Side chain swaps in a minibinder against a Mycobacterium tuberculosis glycosyltransferase

The target is a glycosyltransferase from Mycobacterium tuberculosis, or possibly one domain of it: EAVVVGPLHFEPTDRVLAIPAGTGPVVVVAPSTALTGTAGLTEVALQSLTPGETVPSGSRLGVSRLSGADLTVPPWAVAGLGSQAELLTRADLVICGGGHGMVAKTLLAGVPMVVVPGGGDQWEIANRVVRQGSAVLIRPLTADALVAAVNEVLSSPRFREAARRAAAS

The starting design is a 72-residue minibinder with three helices: GLNPPQIRALFGFVRMMLEDIEDLDAARDLLNDMYNDFLREGFSRRNARAMRDFGEREYRDVIRPERRRRRQ

Here is the predicted structure of the unmutated complex.
């Protein structure tokens, strides 16, 4: 394997998760694998983000799992092990914990974020990206908080503009 | 090797994470934590090391001196 030399980061698979067809935003959920991560992020996102009800019509969800089998998900979503780089090219928004690596990947892709910090230094990471302008922080994780944050990011061009500036610097 | 625009963006991220760090020891601790996080997220050892090396030099030679001037 080529984990020592090559692109900026290594992908464990080149499988492409097929985002369902649609005309609205693509929201990527990247749950933490660490014990300090926010529990239930995938579940809350899948249960609360419903196109045409809580988020814009035509919205799709891509759930980037780091391991395990594909999940059974609503028709507007796909979940499983797949290339995060490919998902990020499609993303209008990333929902993630707050690890340095995932936040860096997202900013390098020029994608704005909703950050749901778990513990440890994730609060500091989240505060810095919020100050930079590309993210909204929520804690505790609730359906209402997540829906509000997702819609704030999707409806305000300033978040994408800030994320694009971070990717270009 | 590294893609030049990606290197610049990575270095911008590192600067953002270090801007409020109070001393070199704390900067080194943060950079070691970042190194390990990057490896867990699939960054190559070369890129993670480059990030850490850049961060230490940038903190010592640019960030900390600039902060000290602003406090005066």
């Amino acid at each position: 394997e080529a984990v020592v030399v090559g692109p900026l980061h290594f992908e464990p698979t080149d499988r492409v998760l097929a985002i369902p067809a649609g005309t609205g935003p693509v929201v990527v959920v990247a749950p933490s694998t660490a014990l300090t991560g926010t529990a239930g992020l995938t579940e809350v996102a899948l249960q609360s983000l419903t196109p045409g009800e809580t988020v814009p019509s035509g919205s799709r969800l891509g759930v980037s799992r780091l391991s395990g089998a594909d999940l059974t998900v609503p028709p507007w979503a796909v979940a499983g092990l797949g290339s995060q780089a490919e998902l990020l090219t499609r993303a209008d928004l990333v929902i993630c914990g707050g690890g340095h690596g995932m936040v860096a990947k997202t900013l390098l892709a020029g994608v704005p974020m909703v950050v749901v910090p778990g513990g440890g230094d994730q609060w500091e990471i989240a505060n810095r990206v919020v100050r930079q302008g590309s993210a909204v922080l929520i804690r505790p994780l609730t359906a209402d908080a997540l829906v509000a944050a997702v819609n704030e990011v999707l409806s305000s061009p300033r978040f994408r503009e800030a994320a694009r500036r971070a990717a270009a610097s | 090797g590294l893609n030049p625009p990606q290197i610049r963006a990575l270095f911008g991220f590192v600067r953002m994470m270090l801007e409020d760090i109070e001393d070199l020891d704390a900067a080194r601790d943060l950079l070691n934590d970042m190194y390990n996080d990057f490896l867990r997220e699939g960054f190559s050892r070369r890129n993670a090391r480059a990030m850490r090396d850049f961060g230490e030099r940038e903190y010592r030679d640019v960030i900390r001196p600039e902060r000290r001037r602003r406090r005066q």

The site on the target is mostly helical. One stretch runs from His100 to Leu108 and mixes small and hydrophobic residues with a charged Lys105. Another presents Ile125, Arg128, Arg131 and Gln132, with Asp121 in a nearby loop. Ala167 and a segment near the target's N-terminus complete the surface. The binder meets it mainly with its first two helices and the loops that follow them.

All the structures and outcomes here are computed predictions, and none has been measured. Each trial makes one or two swaps in the best design so far, and they carry forward only if the variant ranks higher.

1. A9D and M17H change the binder's first helix together. Ala9 rests against the target's Leu108 and Ala167, while Met17 lies against His100, Ile125 and Arg128 and makes a backbone hydrogen bond to that arginine. Predicted affinity decreases sharply. The variant has no reliable bound pose, so there are no new contacts to inspect. Both swaps put polar groups where nonpolar ones fit, and either could be responsible.

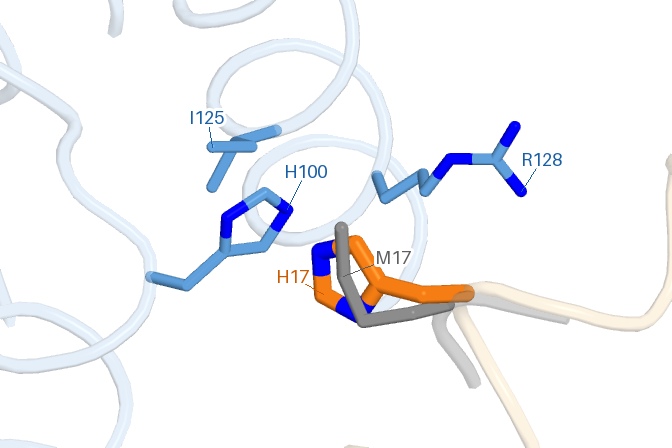
M17H laid onto the earlier design's pose, with the old side chain in gray, the new one in orange, and target residues His100, Ile125 and Arg128 in blue. In every panel, a dashed line is a polar contact in that particular model; only those that persist from model to model count as bonds in the text.

2. S44F puts an aromatic ring in the loop after the binder's second helix, where Ser44 only grazes the target's Val4, Pro7, Leu8 and His9. The variant ranks lower. Phe44 settles against Pro7, His9 and Phe10 and forms a main-chain hydrogen bond with Leu8, while binder Arg40 gains a backbone hydrogen bond to target Thr33. These added contacts do not explain the decline.

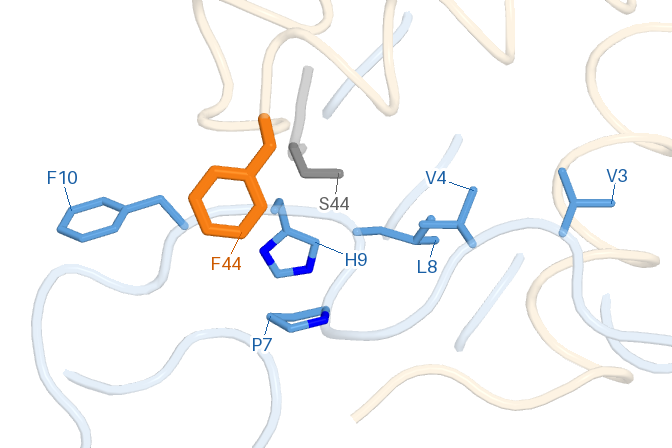
S44F beside target residues Val4, Pro7, Leu8, His9 and Phe10.

3. F13W enlarges a ring on the first helix that sits against the target's His100, Val103, Ala104 and Leu107. Predicted affinity decreases. Trp13 keeps Val103 and Leu107 and reaches Ile125 and Val129, but gives up His100 and Ala104. Binder Ala9 also loses target Leu108, and binder Asp37 loses its hydrogen bond to His100. The indole may be too bulky to fit without disturbing its neighbors.

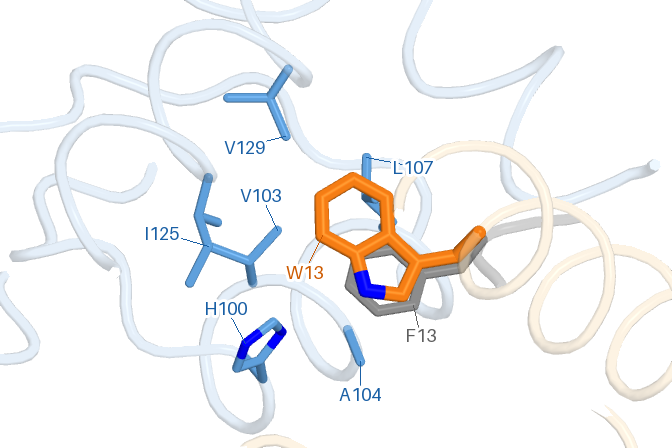
F13W among target residues His100, Val103, Ala104, Leu107, Ile125 and Val129.

4. Q6F replaces a first-helix glutamine that just brushes the target's Leu108. This design ranks lower than the starting one. Phe6 contacts the target's Val4, Leu8 and Leu108, binder Phe43 picks up Leu108, and binder Asn47 picks up Val4. Binder Ala9, however, comes away from Leu108, so the new ring may rearrange the hydrophobic packing without improving it.

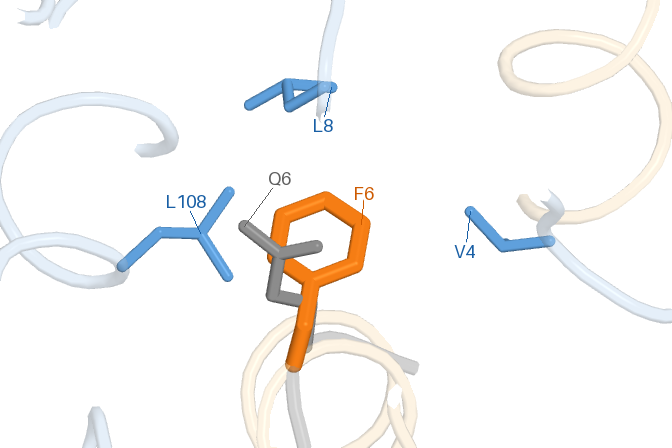
Q6F with target residues Val4, Leu8 and Leu108.

5. P5R changes a proline near the start of the first helix, in faint contact with the target's Ala167. Predicted affinity increases, and the swap carries forward. Arg5 hydrogen-bonds to the backbone of Ala167, and binder Phe43 gains contact with target Phe10. A long, flexible hydrogen bond donor probably suits this spot because it can reach a backbone carbonyl, which proline cannot engage.

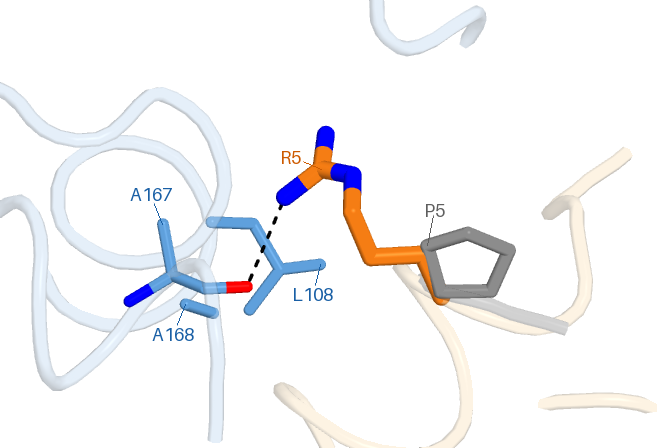
P5R near target residues Leu108, Ala167 and Ala168.

6. F13A is paired with L30K. Binder Phe13 covers the target's His100, Val103, Ala104 and Leu107, while Leu30, on the second helix, scarcely reaches His100 and Asp121. The pair ranks far lower, and no dependable complex emerges. Removing the ring likely leaves a gap in the middle of the interface, although the effect of the lysine cannot be separated out.

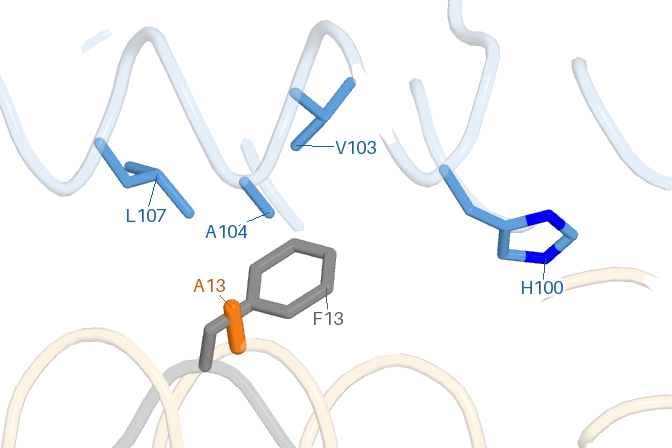
F13A facing target residues His100, Val103, Ala104 and Leu107.

7. F13Y adds a hydroxyl to the same ring, and I21T changes a binder loop residue that skims the target's Arg128. The variant ranks higher, so both swaps join the best design so far. Tyr13 keeps the phenylalanine's packing and adds a hydrogen bond to target His100, while Thr21 stays at the fringe of Arg128. Binder Gly42 gains a main-chain hydrogen bond with target Phe10, though the binder's Leu2, Gln6 and Met16 lose contact with Leu108, Leu8 and Arg128, respectively. Tyrosine plausibly helps by offering a polar partner with little change in shape, but neither swap is tested alone.

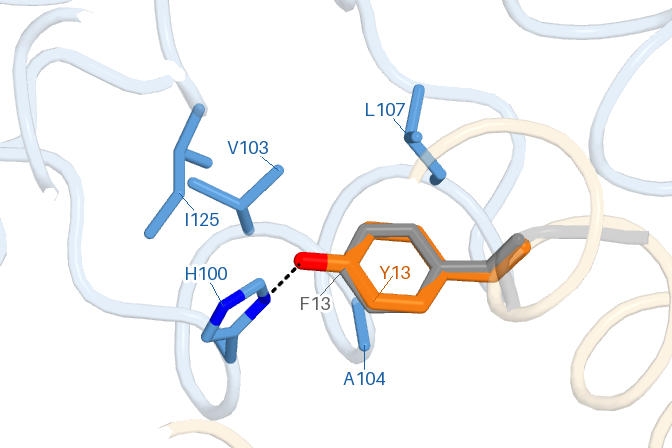
F13Y with target residues His100, Val103, Ala104, Leu107 and Ile125.

8. R67I removes a positive charge from the third helix, at a position with no lasting target contact. Predicted affinity is essentially unchanged, and Arg67 stays. Ile67 is also out of reach of the target, which probably explains the indifference. A new backbone hydrogen bond from binder Glu19 to target Arg128 brings no evident benefit.

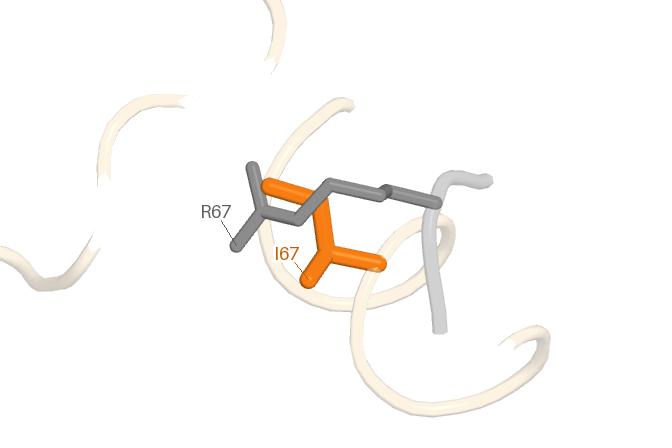
R67I, with no target residue close enough to be drawn.

9. M34Q makes a second-helix residue more polar where it leans on the target's His100. The two designs rank about level, so methionine is retained. Gln34 keeps the packing and adds a hydrogen bond to His100. That bond may only repay the cost of taking the amide out of water.

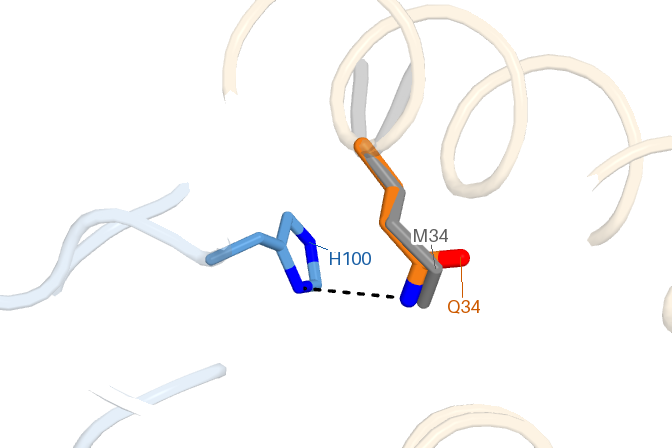
M34Q next to target residue His100.

10. F54Y adds a hydroxyl to a third-helix ring that has no consistent contact with the target. The ranking hardly moves, and the swap is left behind. Tyr54 finds no steady partner on the target either, so the hydroxyl presumably has nothing to contribute to the interface.

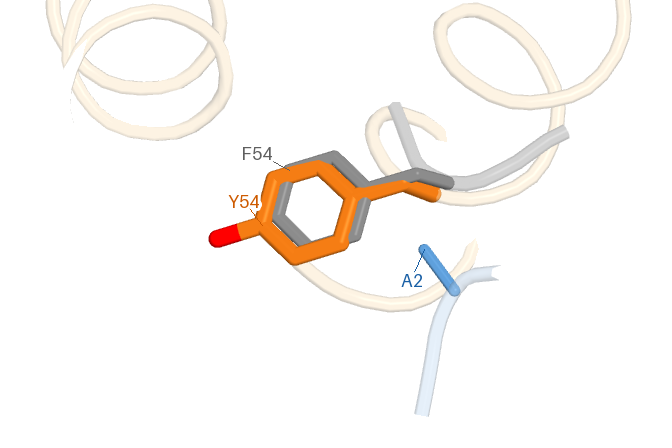
F54Y with target residue Ala2.

11. E41L replaces a second-helix glutamate that lies over the target's Gly101 and Met102 and holds Lys105 through a salt bridge and a backbone hydrogen bond. The result is a large decrease in predicted affinity. Leu41 still covers Gly101 and Met102, but the links to Lys105 are gone. Because the packing survives, the polar pairing with the lysine looks like the valuable part of this position.

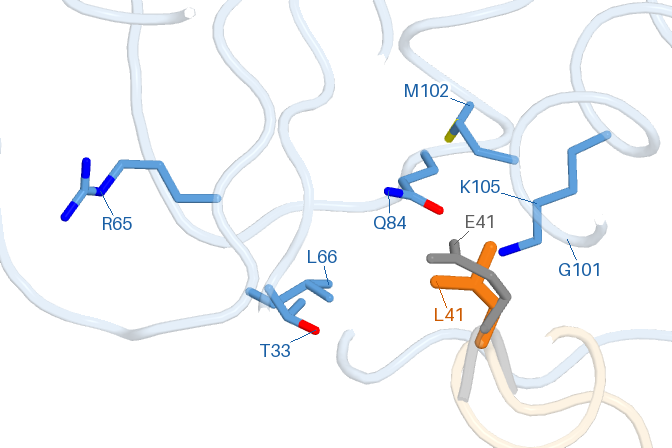
E41L among target residues including Gly101, Met102 and Lys105.

12. D20S and S44A alter two binder loops. Asp20 forms a salt bridge with the target's Arg131, and Ser44 lightly touches Leu8. Together they rank much lower. Ser20 has only glancing contact with Arg128 and Arg131, while Ala44 gains a main-chain hydrogen bond with Leu8 and rests against Phe10. The lost salt bridge is a natural suspect. However, S44F makes similar gains and also ranks lower, so losing Ser44 may contribute.

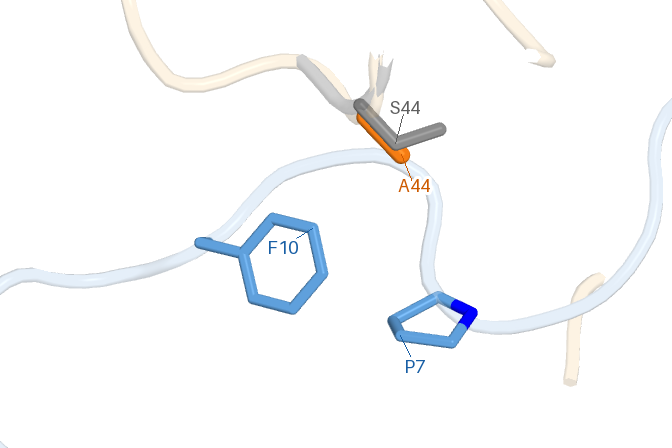
S44A beside target residues Pro7 and Phe10.

13. F43H changes a binder loop residue whose ring nestles against the target's Leu8, His9 and Lys105. Predicted affinity decreases steeply. His43 manages only a slight touch on target Phe10, and binder Gly42 loses its main-chain hydrogen bond with that residue. A smaller, more polar ring apparently cannot reproduce the hydrophobic packing of phenylalanine.

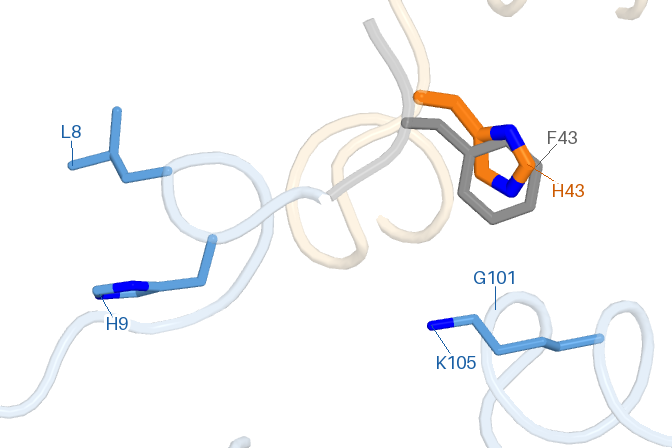
F43H with target residues Leu8, His9, Gly101 and Lys105.

14. F43D puts a carboxylate in place of the same ring, next to the target's Leu8, His9 and Lys105. It ranks far below the best design so far, and the binder cannot be placed with confidence. Although aspartate could in principle pair with the lysine, both swaps here suggest that the position needs a broad nonpolar surface.

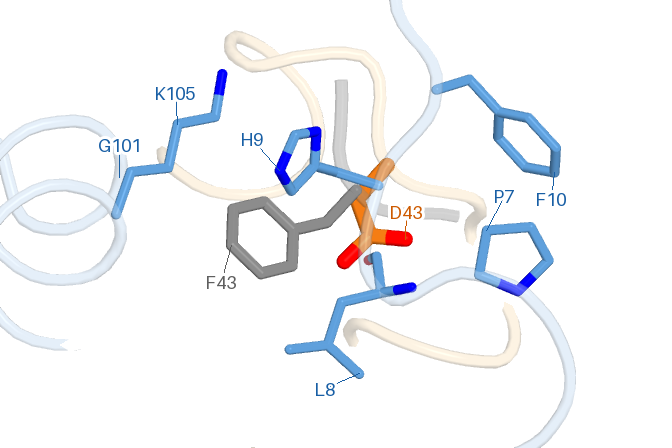
F43D laid onto the earlier design's pose, near target residues Leu8, His9, Phe10, Gly101 and Lys105.

15. D33M and F38Q both fall on the second helix. Asp33 touches the target's Asp121, a like charge, and Phe38 lies across His100, Gly101 and Ala104. Predicted affinity decreases greatly, with no trustworthy pose for the variant. Any relief of charge repulsion may be outweighed by losing a flat ring that fits over small target residues, but the trial cannot distinguish the two effects.

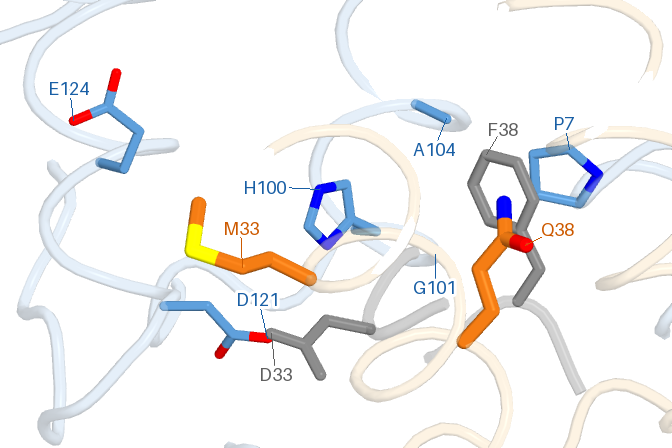
D33M and F38Q with target residues including His100, Gly101, Ala104 and Asp121.

16. N47D turns an amide into an acid on the third helix. Asn47 contacts the target's Val4 and hydrogen-bonds to the backbone of Val5 and Pro7. The variant ranks higher and becomes the best design so far. Asp47 has no persistent target contact, and the pose shifts: binder Phe43 gains target Gly101, Tyr13 leaves Val103, and Gly42 loses its bond with Phe10. Releasing the target's N-terminal segment might let the binder settle more favorably, though the contacts alone do not account for the gain.

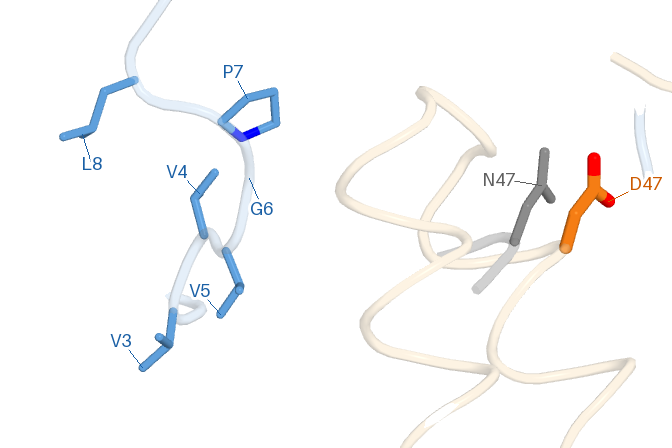
N47D alongside target residues Val3 through Leu8.

17. R45E reverses the charge of a third-helix residue in marginal contact with the target's Val4. Predicted affinity stays about where it is, and Arg45 remains. Glu45 makes no stable contact with the target, suggesting that charge matters little at this peripheral position.

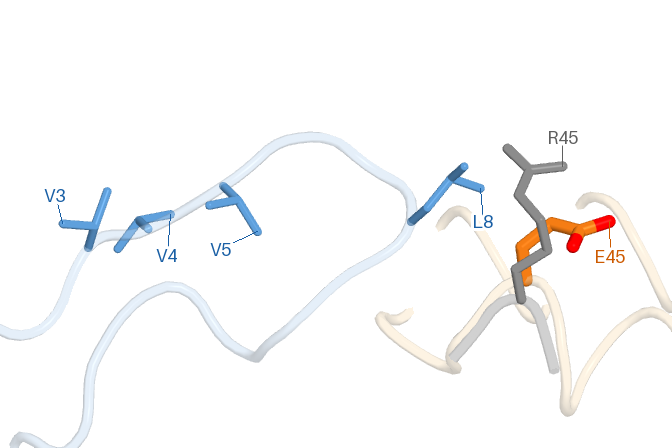
R45E near target residues Val3, Val4, Val5 and Leu8.

18. M17S shortens the first-helix side chain that lies against the target's His100, Ile125 and Arg128, at a position that also makes a backbone hydrogen bond to Arg128. The design ranks far lower and yields no convincing bound pose. Serine is probably too short and polar to fill the space that methionine occupies. This single swap also makes M17H a plausible contributor to the decrease in the first trial.

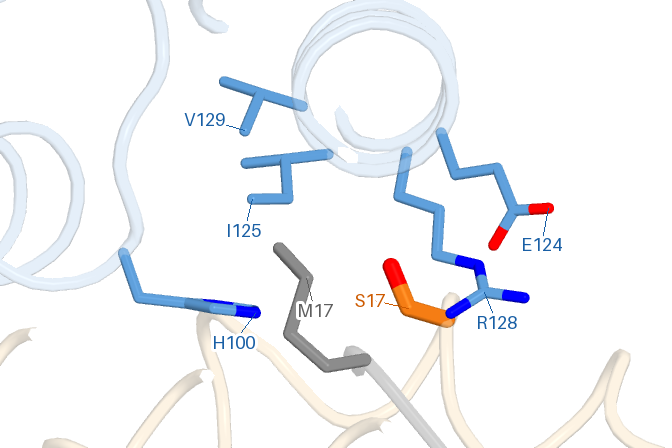
M17S laid onto the earlier design's pose, with target residues His100, Glu124, Ile125, Arg128 and Val129.

The best design overall carries P5R, F13Y, I21T and N47D, has a confidently predicted interface, and ranks far higher than the start: GLNPRQIRALFGYVRMMLEDTEDLDAARDLLNDMYNDFLREGFSRRDARAMRDFGEREYRDVIRPERRRRRQ

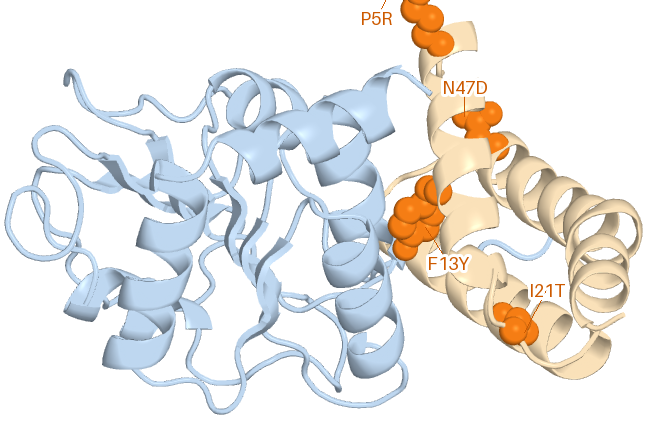
The final complex, with the target in pale blue, the binder in pale orange, and side chains that differ from the start as orange spheres.

The predictions favor a binder that surrounds the target's His100 to Leu108 helix with closely fitting, largely nonpolar side chains. Binder position 13 does best with a single aromatic ring, and tyrosine there can also hydrogen-bond to target His100. Position 17 favors a long hydrophobic side chain against His100, Ile125 and Arg128, and position 43 favors phenylalanine against Gly101 and Lys105. The binder's small Ala9 and aromatic Phe38 also look worth keeping, although that evidence comes from paired swaps.

Around this core, the predictions favor acidic residues facing the target's positive charges: most clearly binder Glu41 with Lys105, and probably Asp20 with Arg131. Arginine is preferred to proline at binder position 5, though its bond to Ala167 is not among the final contacts, and aspartate is preferred to asparagine at 47. The swaps tried at 34, 45, 54 and 67 make little difference.

The changes to avoid are tryptophan or, probably, a tiny side chain at 13, smaller polar residues at 17 or 43, and loss of the acid at 41. Phenylalanine at 6 or 44 is also disfavored, since it adds contacts at the edge of the site while predicted affinity decreases.